A lone histidine sits among the leucines, alanines and aromatic rings of a largely helical site on the target, a HEPN domain-containing protein from Alcanivoracaceae.

The target's sequence is: MSRMVRENEVSGLRERLYFARALLGQLTGEQAGATPTLRLALRGAVVFHLYSALVGLARQSARTYRVEGYESLFSLAALQQAFAQSGVEAPEMAILSQARQDRGDLIAWLDEQMQASLGAAGLARRPTPPSDANALNLLAEDNYAPLAEGDLDRLKQACERVAELIEHCVTYLDEW

The starting design is a 64-residue minibinder: DDDDDDLEEELEEYRQYMQEALDELSKNGSPEAVRGFAVYAQFPYQFFKSQVEKHKKAKKKKKS

Co-folded model of the target and the binder:
Amino acid sequence: MSRMVRENEVSGLRERLYFARALLGQLTGEQAGATPTLRLALRGAVVFHLYSALVGLARQSARTYRVEGYESLFSLAALQQAFAQSGVEAPEMAILSQARQDRGDLIAWLDEQMQASLGAAGLARRPTPPSDANALNLLAEDNYAPLAEGDLDRLKQACERVAELIEHCVTYLDEW
Amino acid sequence: DDDDDDLEEELEEYRQYMQEALDELSKNGSPEAVRGFAVYAQFPYQFFKSQVEKHKKAKKKKKS
């Protein structure tokens, strides 16, 4: 892997973080009074870019350590499993895996938020119009409801945590 | 059969939903935020489209 290719891959990770920060800024600024629907879509976009940055980091590590089959893997869980199955121990993957296992770590929270953003009640399927029996339950669990208290703070902290991980892990890739 | 039609309707509703969000964001959003949202909006659509395709293939296997 040439130095120029590594620098381009790092630039791509930082671009994802850049987008996440720009979208979060909209949530805290220009779109603070927007509809709940737009605000939830922006939240999903922030989560997506942060998660995609972490996946990109894991894929870059997999390429560096020649983990077979990584080209078709696009989730942290699948990439973590591929490293384990190959018996390859990479420092950046150990850091990422430990963060994902720690319930108090924002990376673990981010992992859960990505799953919720793509779940059946999320953006992939609109709720079936409520029957009389289920109207309150659908409203209470509607993924288009206003952001939960503390979501913006957690998103801010997640951006900072992901930035920290990217810059920390890049030092291992730059030692080439 | 009915499941396939429901999935495609939900996929089209999702696409319209994301387009409406993008249009609203474009009125007052920064250029970088609009660009970042547009990148995001492509992923969930492609993912769900692929799920609909997998579901259709599974149904064809059961019928054959």
């Amino acid at each position: 892997m040439s130095r120029m290719v590594r620098e381009n891959e790092v630039s791509g990770l930082r671009e994802r973080l850049y987008f996440a920060r720009a979208l979060l800024g909209q949530l805290t600024g220009e779109q603070a009074g927007a509809t709940p629907t737009l605000r939830l879509a922006l939240r999903g976009a922030v989560v997506f870019h942060l998660y995609s940055a972490l996946v990109g980091l894991a894929r870059q590590s997999a390429r560096t350590y020649r983990v077979e089959g990584y080209e078709s893997l696009f989730s942290l869980a699948a990439l973590q499993q591929a490293f384990a199955q190959s018996g390859v121990e990479a420092p950046e993957m150990a850091i990422l895996s430990q963060a994902r296992q720690d319930r108090g770590d924002l990376i673990a929270w981010l992992d859960e938020q990505m799953q919720a953003s793509l779940g059946a009640a999320g953006l992939a399927r609109r709720p079936t119009p409520p029957s009389d029996a289920n109207a309150l339950n659908l409203l209470a669990e509607d993924n288009y409801a206003p952001l939960a208290e503390g979501d913006l703070d957690r998103l801010k902290q997640a951006c900072e945590r992901v930035a920290e991980l990217i810059e920390h892990c890049v030092t291992y890739l730059d030692e080439w | 059969d009915d499941d396939d039609d429901d999935l495609e309707e939900e996929l089209e509703e999702y696409r319209q939903y994301m387009q409406e969000a993008l249009d609203e964001l474009s009125k007052n959003g920064s250029p970088e935020a609009v660009r970042g949202f547009a990148v995001y909006a492509q992923f969930p659509y492609q993912f769900f489209k692929s799920q609909v395709e997998k579901h259709k293939k599974a149904k064809k296997k059961k019928k054959s």

All structures and binding effects here are computed rather than measured, and may be mistaken.

The histidine, target H49, hydrogen-bonds to the backbone of G36 in the binder's second helix, while the first helix lies against target T37, L38 and L123. Each variant is made from the best design so far, called the parent, and its mutations are kept only if it scores above that parent.

What happens with L7->Y/Y40->E? Predicted binding is greatly reduced, and the binder cannot be placed reliably. Binder L7 has no steady target contact, whereas Y40 lays its ring on target G44, A45 and F48. Putting a carboxylate on that nonpolar patch is the likelier cause, though the two mutations are not separated.

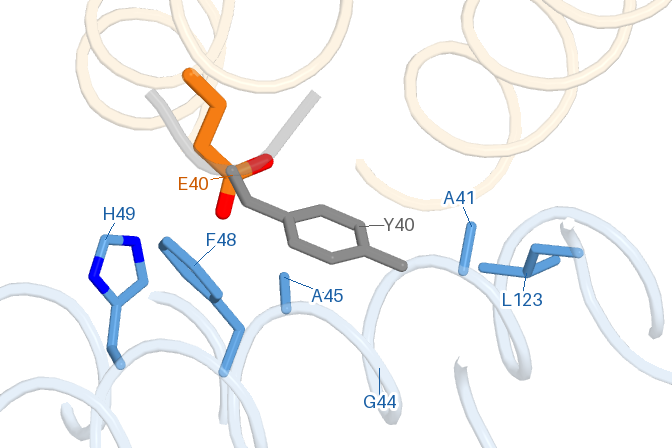
Y40->E is overlaid on the parent's pose near target G44, A45 and F48, with the old side chain gray, the new one orange and target residues blue. In every panel, a dashed line is a polar contact in that particular model; the text counts only contacts that most of the models share.

How does A33->P/F37->M fare? It scores far below the parent, with no dependable binding pose. In the parent's second helix, A33 meets target Q26, and F37 sits among target L23, A41, L42 and A45. Proline may distort the helix, and flexible methionine may fit less well than the ring.

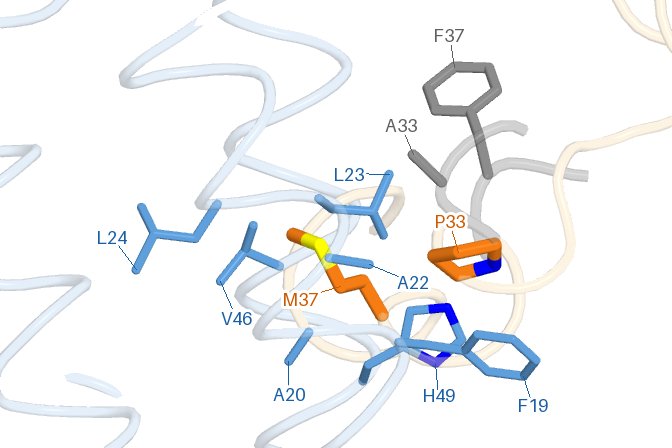
A33->P/F37->M is overlaid on the parent's pose beside target F19, A22 and L23.

What does G29->R/A33->T do? Predicted binding is sharply reduced, and the binder's position becomes uncertain. Binder G29, in the loop, only grazes target Q26 and Q31, but the turn may need glycine's flexibility. Threonine also adds a branch where binder A33 rests against target Q26, which could crowd the helix.

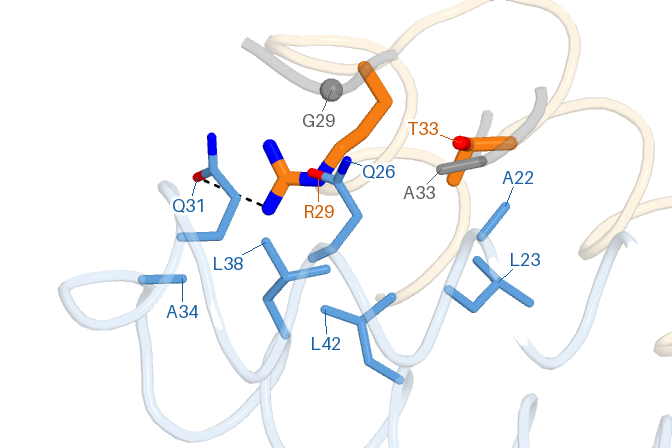
G29->R/A33->T is shown with target A22, Q26 and Q31.

Where does E32->V/F48->H rank? It scores above the parent and takes its place. Binder E32 touches target Y18, while valine extends that contact to F19 and A22, a nonpolar patch that plausibly suits it better. Farther along the second helix, histidine gives up the phenylalanine's contact with target L123, but lies against L118 and G119 and hydrogen-bonds to the L118 backbone. Either mutation could supply the gain.

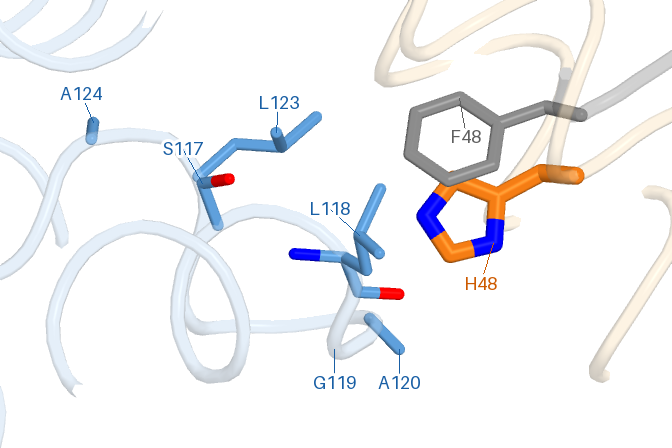
Binder F48->H appears beside target L118, G119 and L123.

What is the effect of M18->F/N28->Q? Predicted binding is reduced. Binder M18 brushes target L123, and phenylalanine finds no steady contact at all. In the loop, glutamine touches the target only lightly, as asparagine does. Although binder A33 gains target A22, binder L25 leaves target Q31 and binder H48 loses its hydrogen bond, so the cost may lie in a shifted fit.

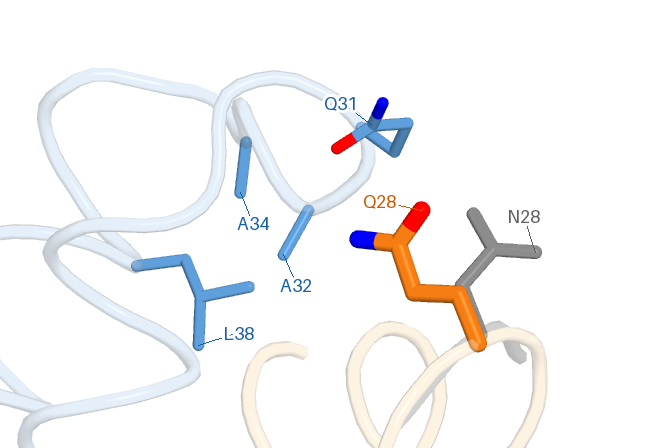
N28->Q is drawn with target Q31, A34 and L38.

How does A21->D/S30->T compare? It falls far below the parent and yields no trustworthy pose. Binder A21, in the first helix, sits against target L38, where aspartate would press a charge onto a hydrocarbon side chain. That seems more damaging than enlarging loop residue S30, which only skims target Q26.

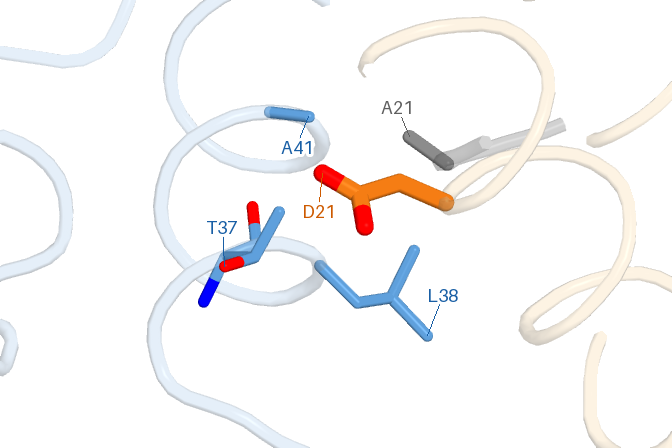
A21->D is overlaid on the parent's pose near target T37, L38 and A41.

What comes of E24->K/N28->D/F47->I? The variant scores below the parent. Lysine keeps the contact of binder E24 with target L38, and aspartate keeps the loop's light contacts. Isoleucine, however, hardly reaches target L118, on which binder F47 rests, and neighbouring H48 loses its hydrogen bond. Loosening this end of the second helix may explain the result, as may the altered charges.

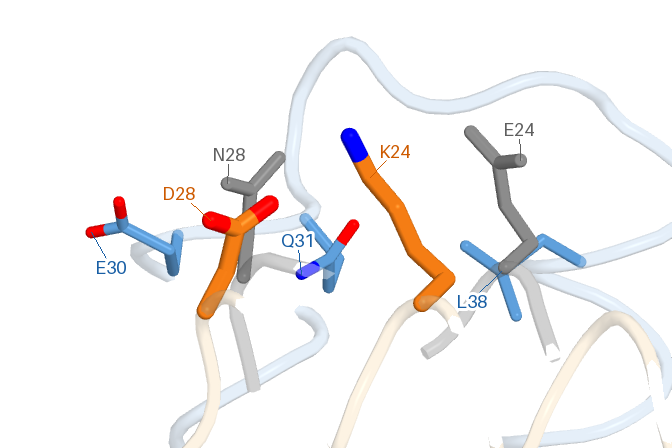
E24->K/N28->D is shown near target E30, Q31 and L38.

What about L25->H/S30->Q? Predicted binding is greatly reduced, leaving no clear placement. Binder L25 lies against target Q26, Q31 and L42, and a polar, flat histidine may be a poor substitute there. Binder S30 has little contact with target Q26, but both variants that alter it fare badly, so a role in shaping the loop remains possible.

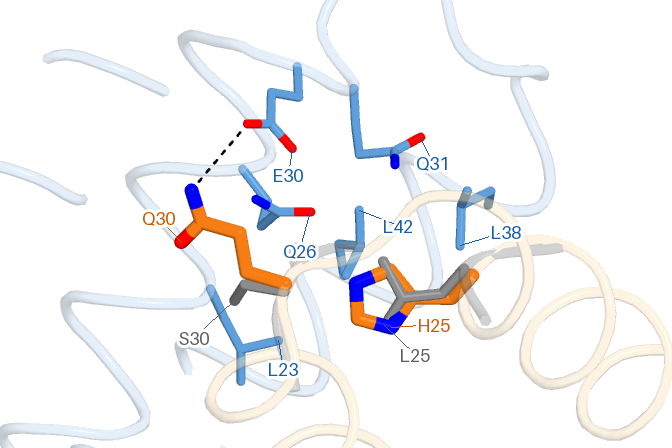
L25->H/S30->Q appears with target Q26, Q31 and L42.

How does Y14->V/A33->D perform? It scores far below the parent, and no reliable complex emerges. Binder Y14 covers target A120 and L123 and hydrogen-bonds to the backbone of G119 and A120, a reach that valine lacks. Aspartate puts charge and bulk against target Q26. With proline and threonine also faring badly at binder position 33, alanine looks preferred, although none of these mutations is tested alone.

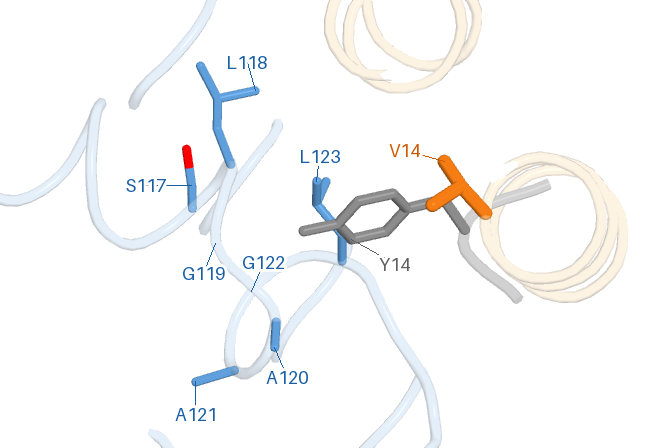
Y14->V is drawn beside target G119, A120 and L123.

What follows from Y14->F/Y17->F/F37->L? Predicted binding is improved, and this variant becomes the parent. Without their hydroxyls, both first-helix rings lose their hydrogen bonds to the target backbone, yet binder F14 keeps target L123 and binder F17 keeps target T37 and A41. Binder L37 retains only target A41 from the old ring's contacts.

Nearby, binder M18 gains target A41, and binder L25 moves from target L42 to L38. The helices may settle into a better nonpolar fit, but the contacts alone do not explain the gain.

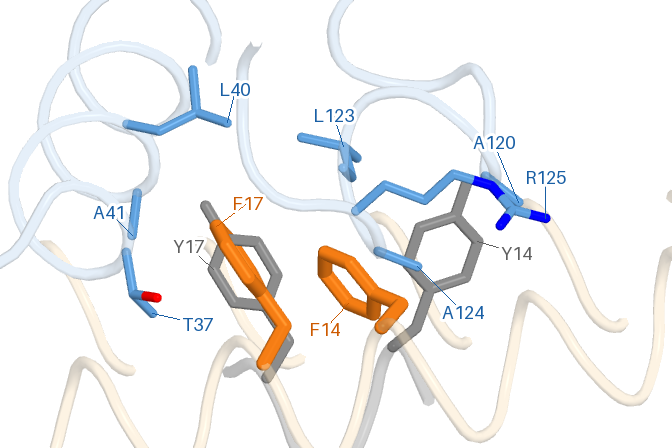
Y14->F/Y17->F is shown with target T37, A41 and L123.

Does D6->A/F43->W alter the prediction? Predicted binding is essentially unchanged, so the parent stays. Binder position 6 has no steady target contact with either side chain. Tryptophan keeps the contact of binder F43 with target F48 and adds target M114 and L118, but covering more surface brings no evident benefit.

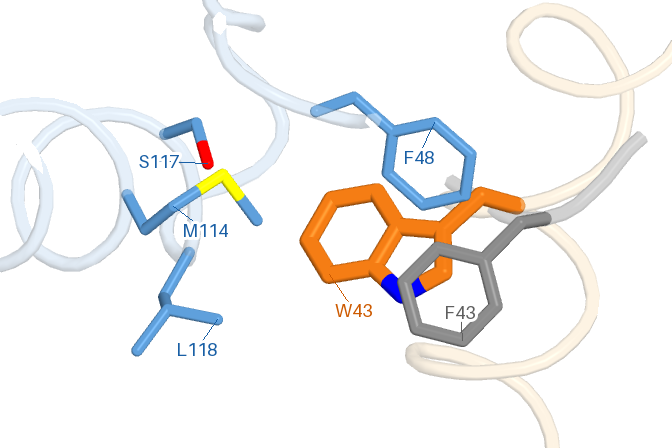
F43->W appears beside target F48, M114 and L118.

Where does G36->I/Y40->V land? It scores below the parent. Isoleucine preserves the backbone hydrogen bond to target H49 and adds packing against F19, L23 and H49, while valine keeps target A45 and F48 but loses G44. Binder V32 also comes away from target Y18, F19 and A22. The added bulk may prop the second helix off the surface, and valine may cover its patch less well than tyrosine.

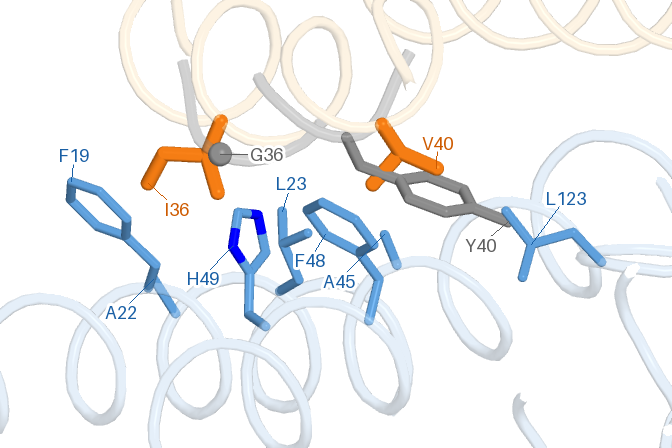
G36->I/Y40->V is drawn with target F19, L23, A45, F48 and H49.

What is the result of L25->F/Y40->Q? Predicted binding is severely reduced, with no convincing pose. Phenylalanine may be too large where binder L25 meets target Q31 and L38, and glutamine puts a polar amide over target G44, A45 and F48. Glutamate, valine and glutamine at binder position 40 all appear in poorer variants, suggesting that this shallow patch favors a flat ring.

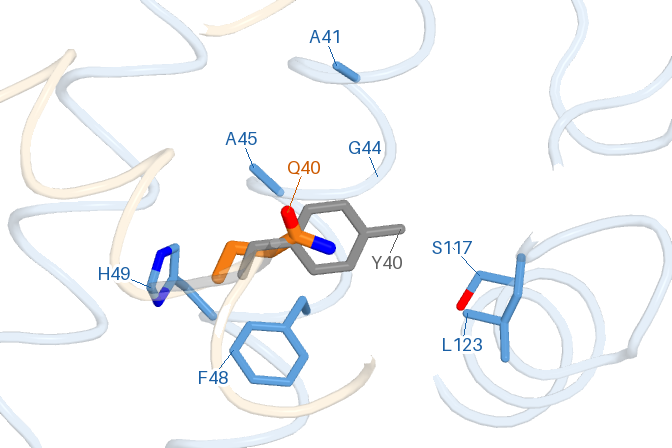
Y40->Q is shown near target G44, A45 and F48.

How does E10->K/F43->I measure up? It scores about level with the parent and is not kept. Binder E10 only brushes target A120 and R125, and lysine only A120, so reversing this charge may matter little. Isoleucine still meets target F48, as phenylalanine and tryptophan do, so binder position 43 seems to accept varied hydrophobic shapes.

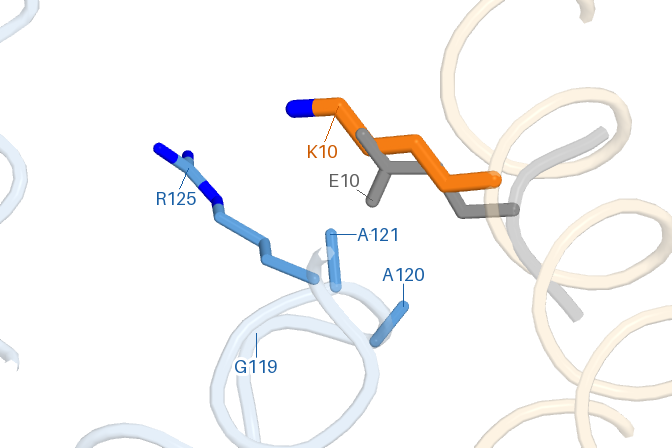
E10->K appears with target A120 and R125.

What does E13->D/E20->Q bring? Predicted binding is about unchanged, and the parent stands. The shorter aspartate loses the faint contact of binder E13 with target R125. Glutamine settles more closely on target T37, and binder V39 gains target F48. These small changes either cancel or count for little.

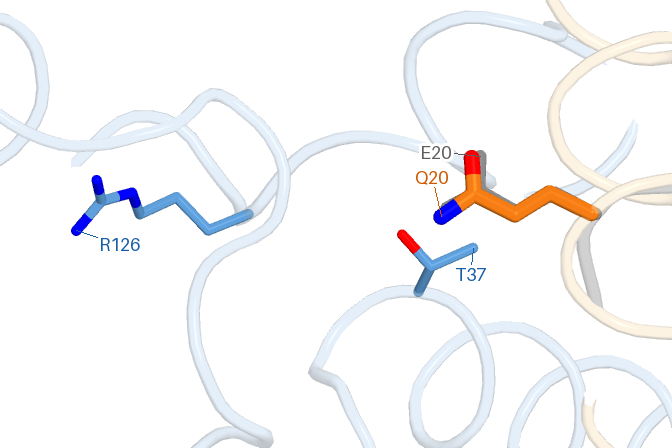
E20->Q is drawn beside target T37 and R126.

How does E13->V/N28->L turn out? Predicted binding is reduced. In this parent, binder N28 hydrogen-bonds to target Q31, which the leucine side chain cannot do, and binder L25 slips from target Q31 to Q26 in the variant. Valine gains target A124, and binder A33 and F43 gain target A22 and L118 respectively. That extra packing apparently fails to repay the loss at the loop.

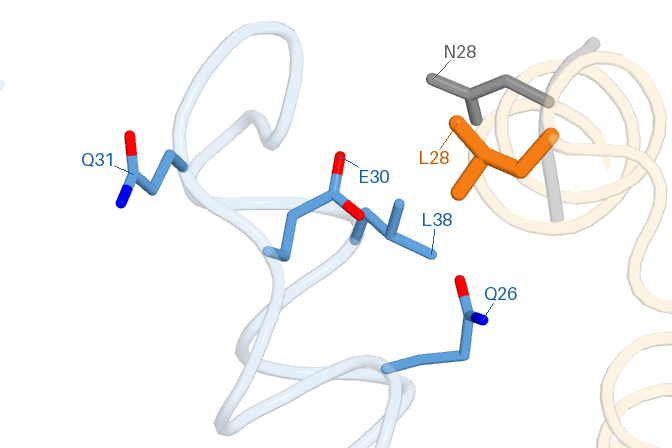
N28->L is shown with target Q26, E30 and Q31.

What happens with E10->S/F14->W? The variant scores above the parent, and both mutations carry forward. Where glutamate only grazes the target, the short serine sits against target A120 and hydrogen-bonds to its backbone. Tryptophan keeps the contact with target L123 using a broader ring. The new hydrogen bond is the more visible explanation, though the ring may contribute.

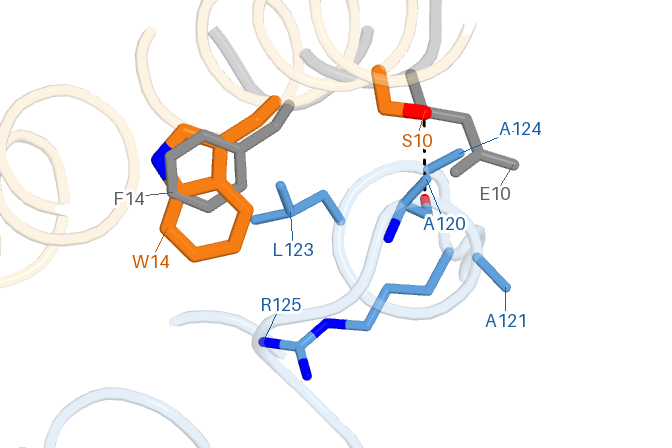
E10->S/F14->W appears near target A120 and L123.

How does N28->L/F47->H fare? Predicted binding is reduced. Histidine reaches target L118, whereas binder F47 has no steady contact in this parent. But leucine again removes the hydrogen bond to target Q31, binder L25 again shifts to target Q26, and binder S10 loses its bond to target A120. The repeated pattern casts suspicion on N28->L.

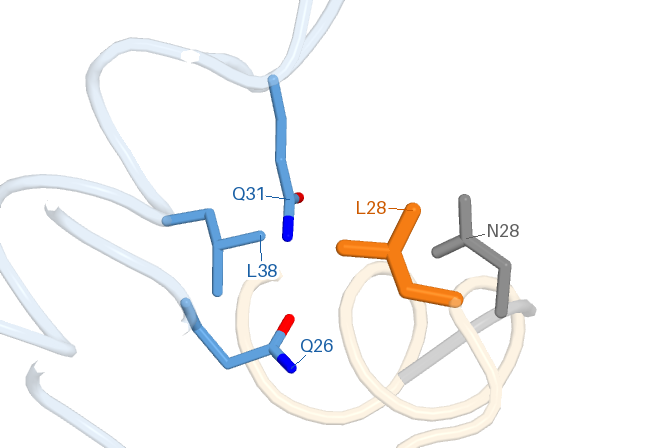
N28->L is drawn with target Q26, Q31 and L38.

The best design carries E10->S/Y14->W/Y17->F/E32->V/F37->L/F48->H, and its predicted binding is greatly improved over the start, with a confidently modelled interface.

Its sequence is: DDDDDDLEESLEEWRQFMQEALDELSKNGSPVAVRGLAVYAQFPYQFHKSQVEKHKKAKKKKKS

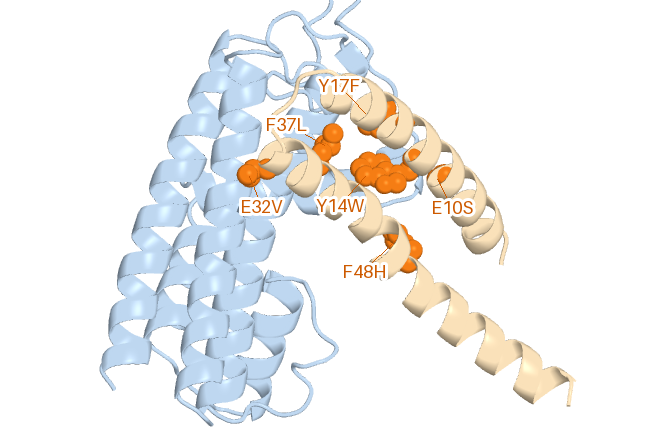
The final complex shows the target in pale blue and the binder in pale orange, with side chains that differ from the start as orange spheres.

Against this target, the predictions favor a nonpolar face on both binder helices. On the first, aromatic rings at 14 and 17 cover target L123, T37 and A41 without needing tyrosine's hydroxyl, while binder A21 and L25 meet target L38. On the second, they favor valine at 32 against target Y18, F19 and A22, small residues at 33 and 36, leucine at 37, tyrosine at 40 over target G44, A45 and F48, and a hydrophobic side chain at 43.

Around that face, they favor hydrogen bonds from binder S10 and H48 to the target backbone at A120 and L118, and from binder N28 to target Q31. Since the mutations come in groups, each preference is an inference. The predictions argue against charged or strongly polar side chains at binder positions 21, 25 and 40, extra bulk at 33 and 36, and trading the loop's asparagine for a hydrophobic residue.